A nanobody against a bacterial tetratricopeptide repeat protein

The starting design was a nanobody modelled against the helices and an adjoining loop of a bacterial tetratricopeptide repeat protein. All structures and binding effects described here were computed, and none was measured in a laboratory.

Target sequence: MDPEDLADEYVRKADTLAAAKRYEEALGVYDMAVGVYPDCTEAWTGKGNVLRLQGKRREALECVESALEIGLSPVAETLRDILVDELRREGVIR

Starting nanobody: QVQLVESGGGLVQAGGSLRLSCAASGSSGAINSAGWYRQAPGKQRELVAAIFGGGTIDYADSVKGRFTLSRDNAKNTVYLQMNSLKPEDTAVYYCNVELRRDYWGQGTQVTVSS

The predicted pose of the binder on its target:
């Protein structure tokens, strides 16, 4: 199977786990996706959002920035902006 | 090759409703993350609503309670139900989806008359 296709399958599985609030399992499967295809933007964005849902917003921001290094992604930029706003509201960054 | 088909725009009176659709075709992958954005004349493009992997949805403050984003993975389609429309909602609405890379629709005009 093409590495990009395999990564897509992992992302679908991770998304399903995340929807079921099985966050640690979802993170592990997102890690499998980026392991087979490091340029999988969807896996980085999905991992970032799960980390955000766990309250790990700085770690989430790192994942979103990895997605943005791969290429332009308005959805990833949106998530980055949301995370920055949330961090500012918590007093973690200015 | 992925193609996005946007539909559902048009002219509506204030207080009315519209439902926008954005269907992705030509991809073996499901939509992971997607968003609706809008641009009015003389304004910057702004977020309306976004859905992320796992189903989390975030709305712009100006549309909360009036607009509802949903996703149908079986049809590879995202929807934006727009209720209680106001003239200030007048804009071109764009769909963006994340499938290995980002794809934009061509835009659909929404015009709300008073």
């Amino acid at each position: 199977m093409d590495p990009e296709d395999l990564a897509d399958e992992y992302v679908r599985k991770a998304d399903t786990l995340a929807a079921a609030k099985r966050y640690e399992e979802a993170l592990g499967v997102y890690d499998m996706a980026v392991g087979v295809y490091p340029d999988c933007t969807e896996a980085w964005t999905g991992k970032g959002n799960v980390l955000r849902l766990q309250g790990k917003r700085r770690e989430a921001l790192e994942c979103v920035e990895s997605a943005l290094e791969i290429g332009l992604s308005p959805v990833a930029e949106t998530l980055r902006d949301i995370l920055v706003d949330e961090l500012r509201r918590e007093g973690v960054i200015r | 090759q992925v193609q996005l088909v946007e539909s559902g725009g048009g002219l509506v009176q204030a207080g009315g409703s519209l439902r926008l659709s954005c269907a992705a075709s030509g991809s073996s992958g499901a939509i992971n993350s997607a968003g609706w954005y809008r641009q009015a004349p003389g304004k910057q493009r702004e977020l309306v609503a976004a859905i992320f992997g796992g189903g989390t949805i975030d709305y712009a403050d100006s549309v909360k309670g009036r607009f509802t984003l949903s996703r149908d993975n079986a049809k590879n389609t995202v929807y934006l139900q727009m209720n209680s429309l106001k003239p200030e909602d007048t804009a071109v609405y764009y769909c963006n989806v994340e499938l290995r890379r980002d794809y934009w629709g061509q835009g659909t005009q929404v015009t709300v008359s008073s």

Numbering runs sequentially along each chain, without an antibody scheme. In the nanobody's CDR3, Arg100 formed salt bridges with the target's Glu4, Asp5 and Asp8, while Glu98 hydrogen-bonded to the target's Thr45 and Ser73. Phe52 in CDR2 rested on the target's Asn49, Val75, Leu79 and Ile82, and Asn32 in CDR1 hydrogen-bonded to the target's Asp15. Framework residues Tyr37, Leu47 and Trp104 covered the target's Pro74 and Thr78. Each variant was built on the best design so far, the current lead, and compared with it.

Ala34Asp + Leu99Glu was computed to be strongly unfavorable. Ala34 in CDR1 had grazed the target's Val75, and Leu99 in CDR3 the target's Glu42. The variant had no reliable pose, but acids plausibly suited neither a hydrophobic neighbor nor an acidic one.

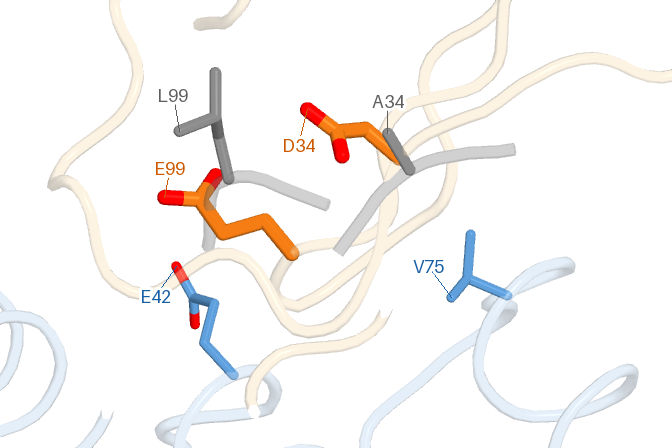
Leu99Glu and Ala34Asp are laid onto the earlier pose near Glu42 and Val75, with old side chains gray, new ones orange and target residues blue. Each close-up shows one of several predicted models, with close polar atoms joined by dashes; the description keeps to bonds found in a majority of the models.

Gly53Asp + Asp58Asn was expected to reduce affinity sharply. In CDR2, Gly53 had brushed the target's Asp15, and Asp58 had paired with the target's Arg52. No dependable pose emerged, although the new acid at 53 may have been crowded or repelled by Asp15.

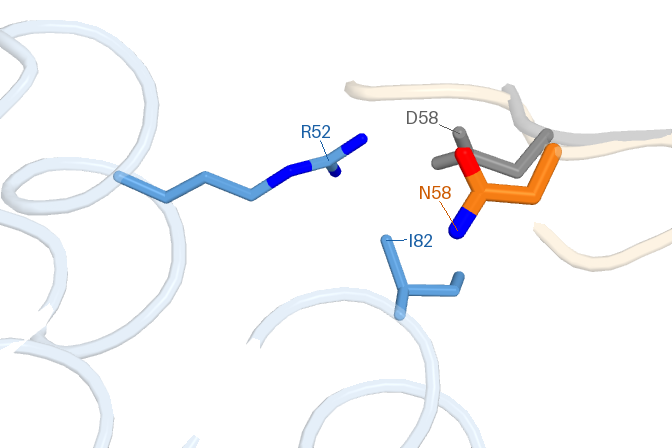
Asp58Asn is overlaid on the earlier pose beside the target's Arg52 and Ile82.

Gly53Glu + Gly54Tyr was also computed to be highly unfavorable. These glycines had lain lightly against the target helix bearing Asp15, Ala18 and Ala19. The variant could not be placed confidently, perhaps because the turn lacked room for so much added bulk.

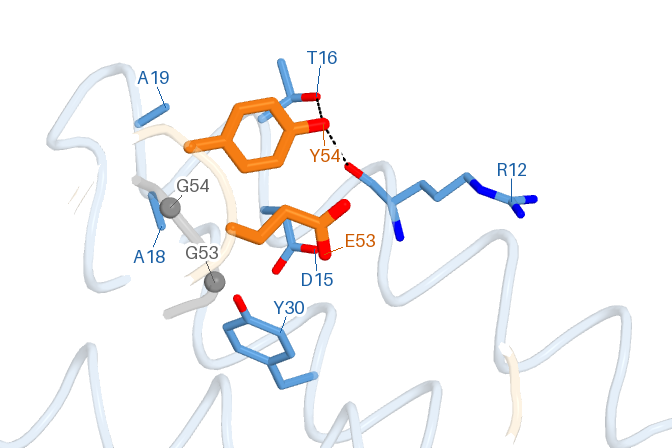
Gly54Tyr and Gly53Glu appear with the target's Asp15, Ala18 and Ala19.

Ala30Ser + Asp58Val was expected to enhance affinity and became the current lead. Ser30 in CDR1 only skimmed the target's Arg12, as alanine had. Val58 gave up the salt bridge to the target's Arg52 but still packed on Ile82, which the binder's Phe52 no longer did. A nonpolar partner may have suited that isoleucine better, though neither mutation was tested alone.

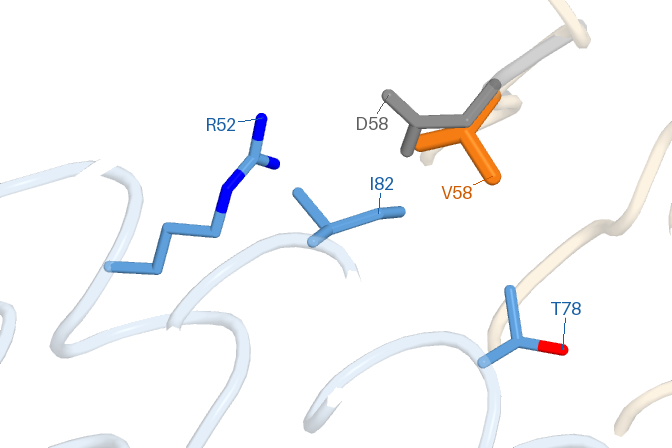
Asp58Val is shown with the target's Arg52, Thr78 and Ile82.

For Phe52Asp + Arg100Tyr, the computed effect was severely unfavorable, with no trustworthy pose. The pair removed both the ring lying on the target's Val75 and Leu79 and the positive charge facing its acidic first helix. Either loss could have mattered.

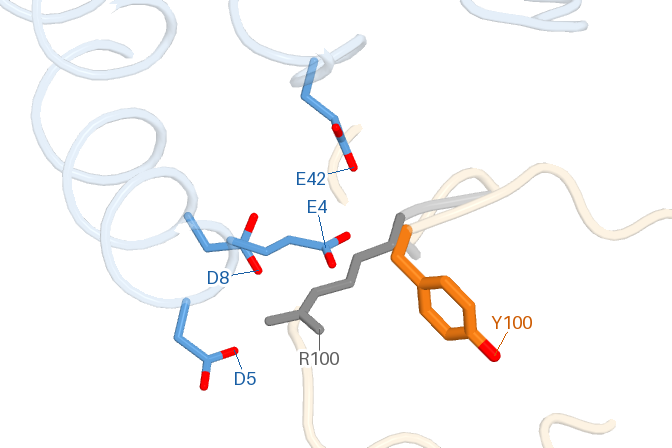
Arg100Tyr is superimposed on the earlier pose near the target's Glu4, Asp5, Asp8 and Glu42.

Phe52Arg + Gly54Leu was expected to reduce affinity greatly. Arginine put a charge where Phe52 had covered a largely hydrophobic patch, and leucine enlarged the turn beside the target's Ala18 and Ala19. The pose was too uncertain to reveal new contacts.

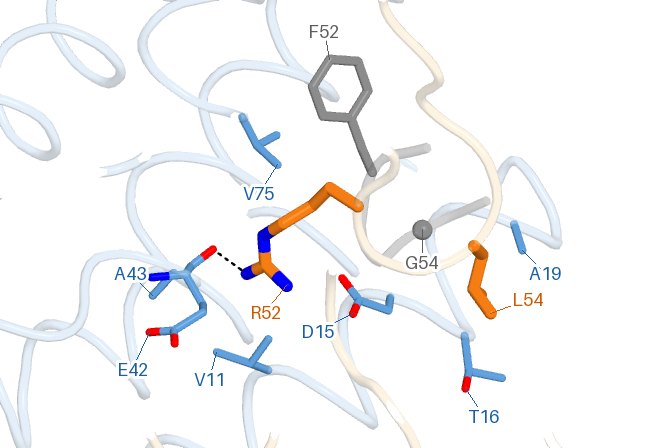
Phe52Arg and Gly54Leu are drawn with target residues including Asp15, Ala19 and Val75.

Gly29Leu + Gly54Asp was computed to be favorable and took over as the current lead. Leu29 in CDR1 just reached the target's Asp8, where glycine had made no lasting contact. Asp54 packed against the target's Asp15 and Ala18 and hydrogen-bonded to Asn49, replacing a bond from the binder's Thr56. These closer contacts suggested that a short polar side chain fitted the turn.

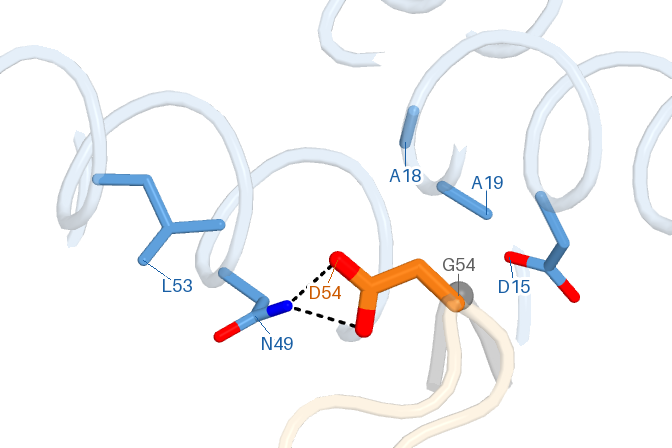
Gly54Asp is shown among the target's Asp15, Ala18, Ala19, Asn49 and Leu53.

A large reduction in affinity was expected from Phe52Ile + Arg100Lys. Ile52 still met the target's Asn49 but left Val75 and Leu79. Lys100 kept the salt bridge to the target's Asp5 but lost the backbone hydrogen bond to Glu42. Elsewhere, the binder's Thr56 regained its bond to Asn49, while its Asn32 lost the bond to Asp15. Keeping one residue hydrophobic and the other positive was apparently not enough.

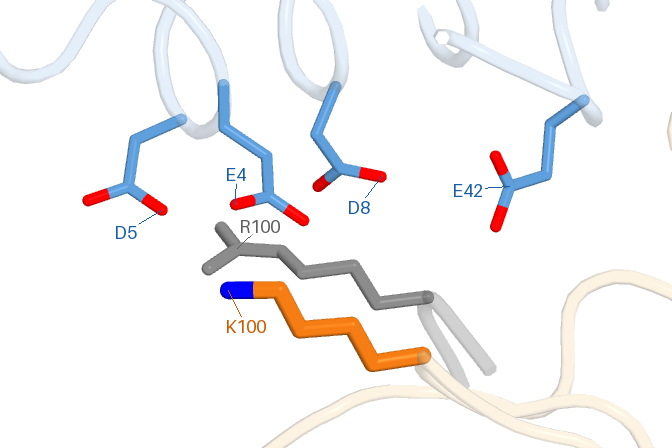
Arg100Lys appears beside the target's Glu4, Asp5, Asp8 and Glu42.

Asp54Gly + Arg100Ile was computed to be unfavorable. Glycine surrendered the hydrogen bond to the target's Asn49, and Ile100, unable to pair with acids, made no persistent contact. The binder's Asn32, Ser33 and Asp102 also lost contacts, suggesting a wider loosening of the interface.

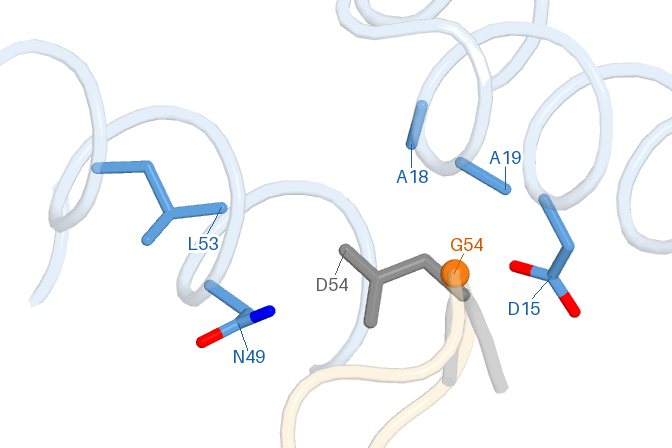
Asp54Gly is drawn with the target's Asp15, Ala18, Ala19, Asn49 and Leu53.

Asn32Glu + Asp102Asn left the expected affinity essentially unchanged, and the current lead stayed. Glu32 traded a hydrogen bond to the target's Asp15 for a salt bridge with Arg12, but came close to the like charges of Asp8 and Glu42. Asn102 in CDR3 stayed on the target's Pro74 and added a hydrogen bond to the Leu72 backbone. Gains and costs may have cancelled.

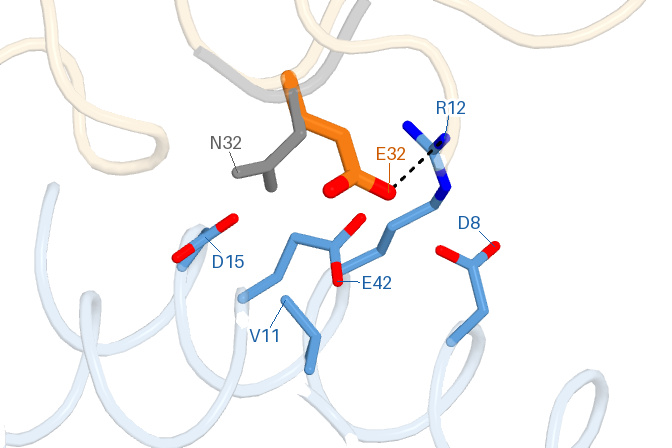
Asn32Glu is shown with the target's Asp8, Val11, Arg12, Asp15 and Glu42.

Thr56Asp + Arg100Gln was computed to be very unfavorable and gave no credible pose. Thr56 in CDR2 had only grazed the target's Asn49 and Leu53, so the more evident loss was at 100, where neutral glutamine could not replace arginine's salt bridge.

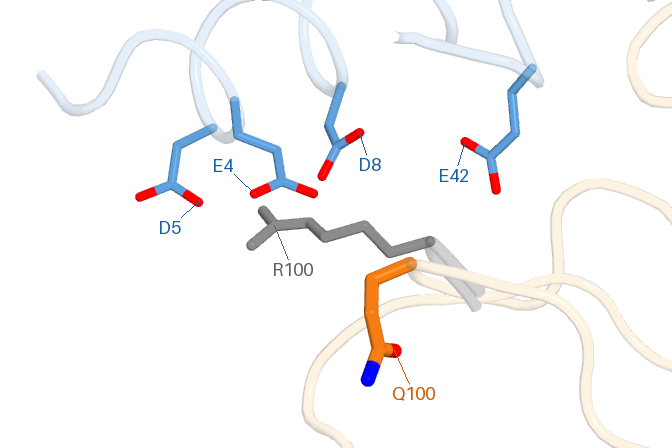
Arg100Gln is laid onto the earlier pose near the target's Glu4, Asp5, Asp8 and Glu42.

An enhancement in affinity was expected from Asp54Asn + Asp102Ser, which became the current lead. Asn54 preserved the packing on the target's Asp15 and Ala18 and the hydrogen bond to Asn49. Ser102 only brushed the target's loop and Pro74, where aspartate had packed. With no new contact at either position, the gain may have come from shedding negative charge near an acidic target, particularly beside Asp15.

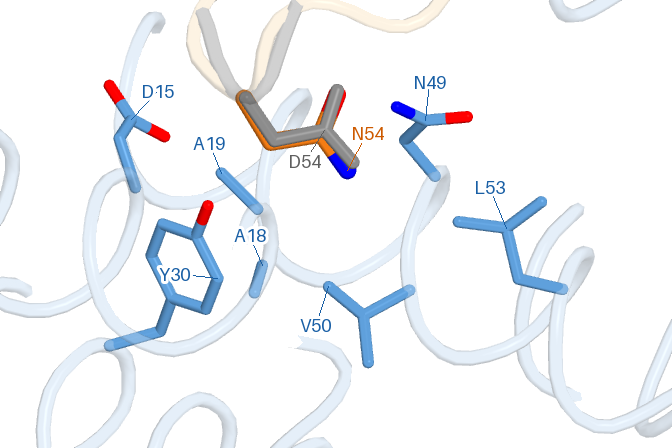
Asp54Asn appears with target residues including Asp15, Ala18 and Asn49.

Asn32Tyr + Gly35Asp was expected to reduce affinity steeply, and its pose was unreliable. Tyrosine replaced a small hydrogen-bonding partner of the target's Asp15 with a bulky ring. Gly35 in CDR1 had made no stable target contact, so any harm from aspartate there may have involved the nanobody's own packing.

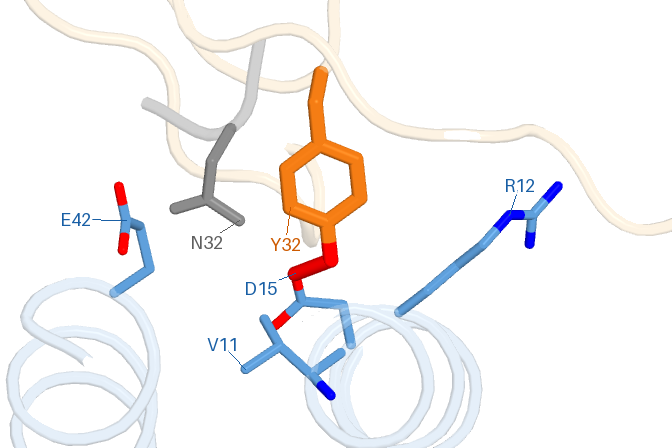
Asn32Tyr is drawn with the target's Val11, Arg12, Asp15 and Glu42.

Arg100Tyr + Ser102Asn was computed to be markedly unfavorable. Tyr100 scarcely reached the target's Asp5, losing the salt bridges to Glu4, Asp5 and Asp8 and the backbone bond to Glu42. The binder's Asn32 also let go of Asp15. Asn102 packed on the target's Pro74 and had appeared earlier in a neutral variant, making the missing arginine the likelier cause.

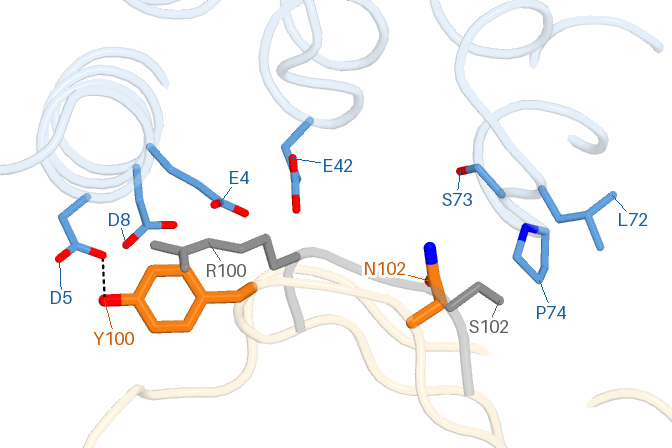
Arg100Tyr and Ser102Asn are shown with target residues including Glu4, Asp5, Asp8 and Pro74.

With Phe52Tyr + Arg100Thr, affinity was expected to fall far below that of the current lead. Tyrosine kept the ring but added a hydroxyl near the target's Val75 and Leu79, while threonine lacked arginine's reach and charge. No convincing pose resulted, and the pairing left open whether tyrosine alone would be tolerated.

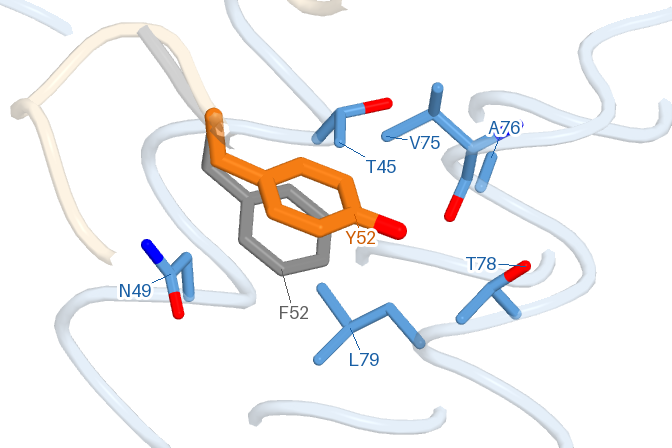
Phe52Tyr is overlaid on the earlier pose near target residues including Asn49, Val75 and Leu79.

Gly53Ala + Val58Ile was computed to be strongly unfavorable. Ala53 packed on the target's Asp15, and Ile58 met the target's Ile82 as valine had. The binder's Glu98 even gained packing on Val75 and moved clear of Glu42. These contacts did not explain the result, though the turn may have needed glycine's backbone freedom at 53.

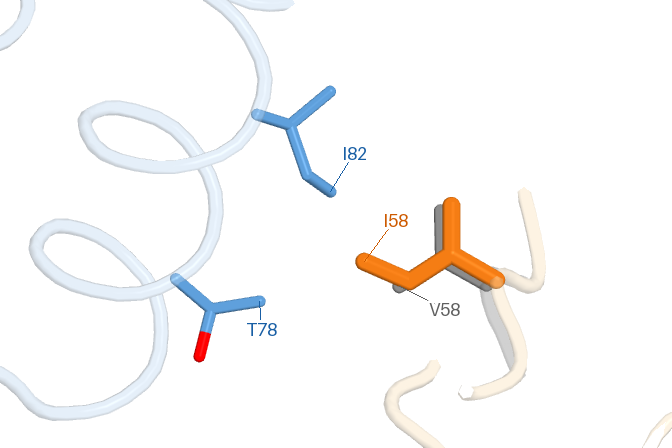
Val58Ile is shown beside the target's Thr78 and Ile82.

Ser33Pro + Val58Asp was expected to reduce affinity substantially and yielded no secure pose. Ser33 in CDR1 had packed on the target's Val75, and Val58 on Ile82. Since the starting design had accommodated Asp58, distortion of CDR1 by proline was a plausible contributor.

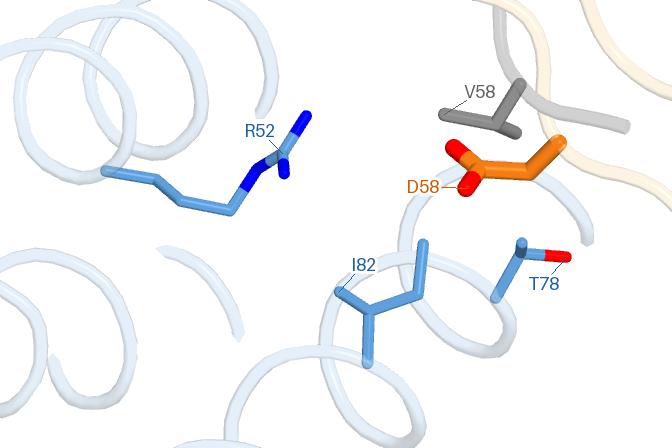
Val58Asp is drawn with the target's Arg52, Thr78 and Ile82.

The best design overall was therefore the lead formed by Asp54Asn + Asp102Ser. Relative to the start it carried Gly29Leu + Ala30Ser + Gly54Asn + Asp58Val + Asp102Ser. It was computed to be far more favorable than the starting nanobody, and its interface was predicted with confidence.

Final nanobody: QVQLVESGGGLVQAGGSLRLSCAASGSSLSINSAGWYRQAPGKQRELVAAIFGNGTIVYADSVKGRFTLSRDNAKNTVYLQMNSLKPEDTAVYYCNVELRRSYWGQGTQVTVSS

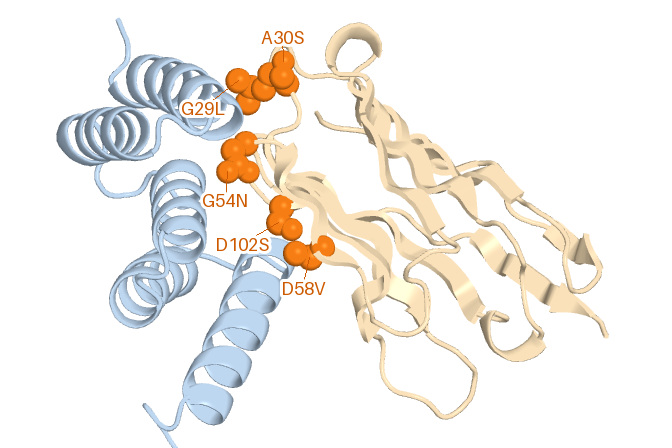
The final complex shows the target in pale blue and the binder in pale orange, with side chains that differ from the start as orange spheres.

For this target, the predictions favored a binder with arginine at 100 facing the acidic Glu4, Asp5 and Asp8, and phenylalanine at 52 covering Asn49, Val75 and Leu79. Every variant replacing either fared worse, although each carried a second mutation. The binder's Tyr37, Leu47, Asn96 and Trp104, never varied, supplied packing around the target's Pro74 and Thr78, while its Asn32 and Glu98 hydrogen-bonded to the target's Asp15 and Ser73.

Around that core, the predictions favored a short polar residue at binder position 54, best seen with asparagine, to bond with the target's Asn49, and valine at 58 against the target's Ile82. They argued against replacing the binder's Gly53, putting bulk at 32 or 54, or introducing proline at 33 or acids at 34, 35 and 99, all with the caution that paired mutations share the blame. Added negative charge was sometimes accommodated, but the best predicted design placed neutral side chains at 54, 58 and 102.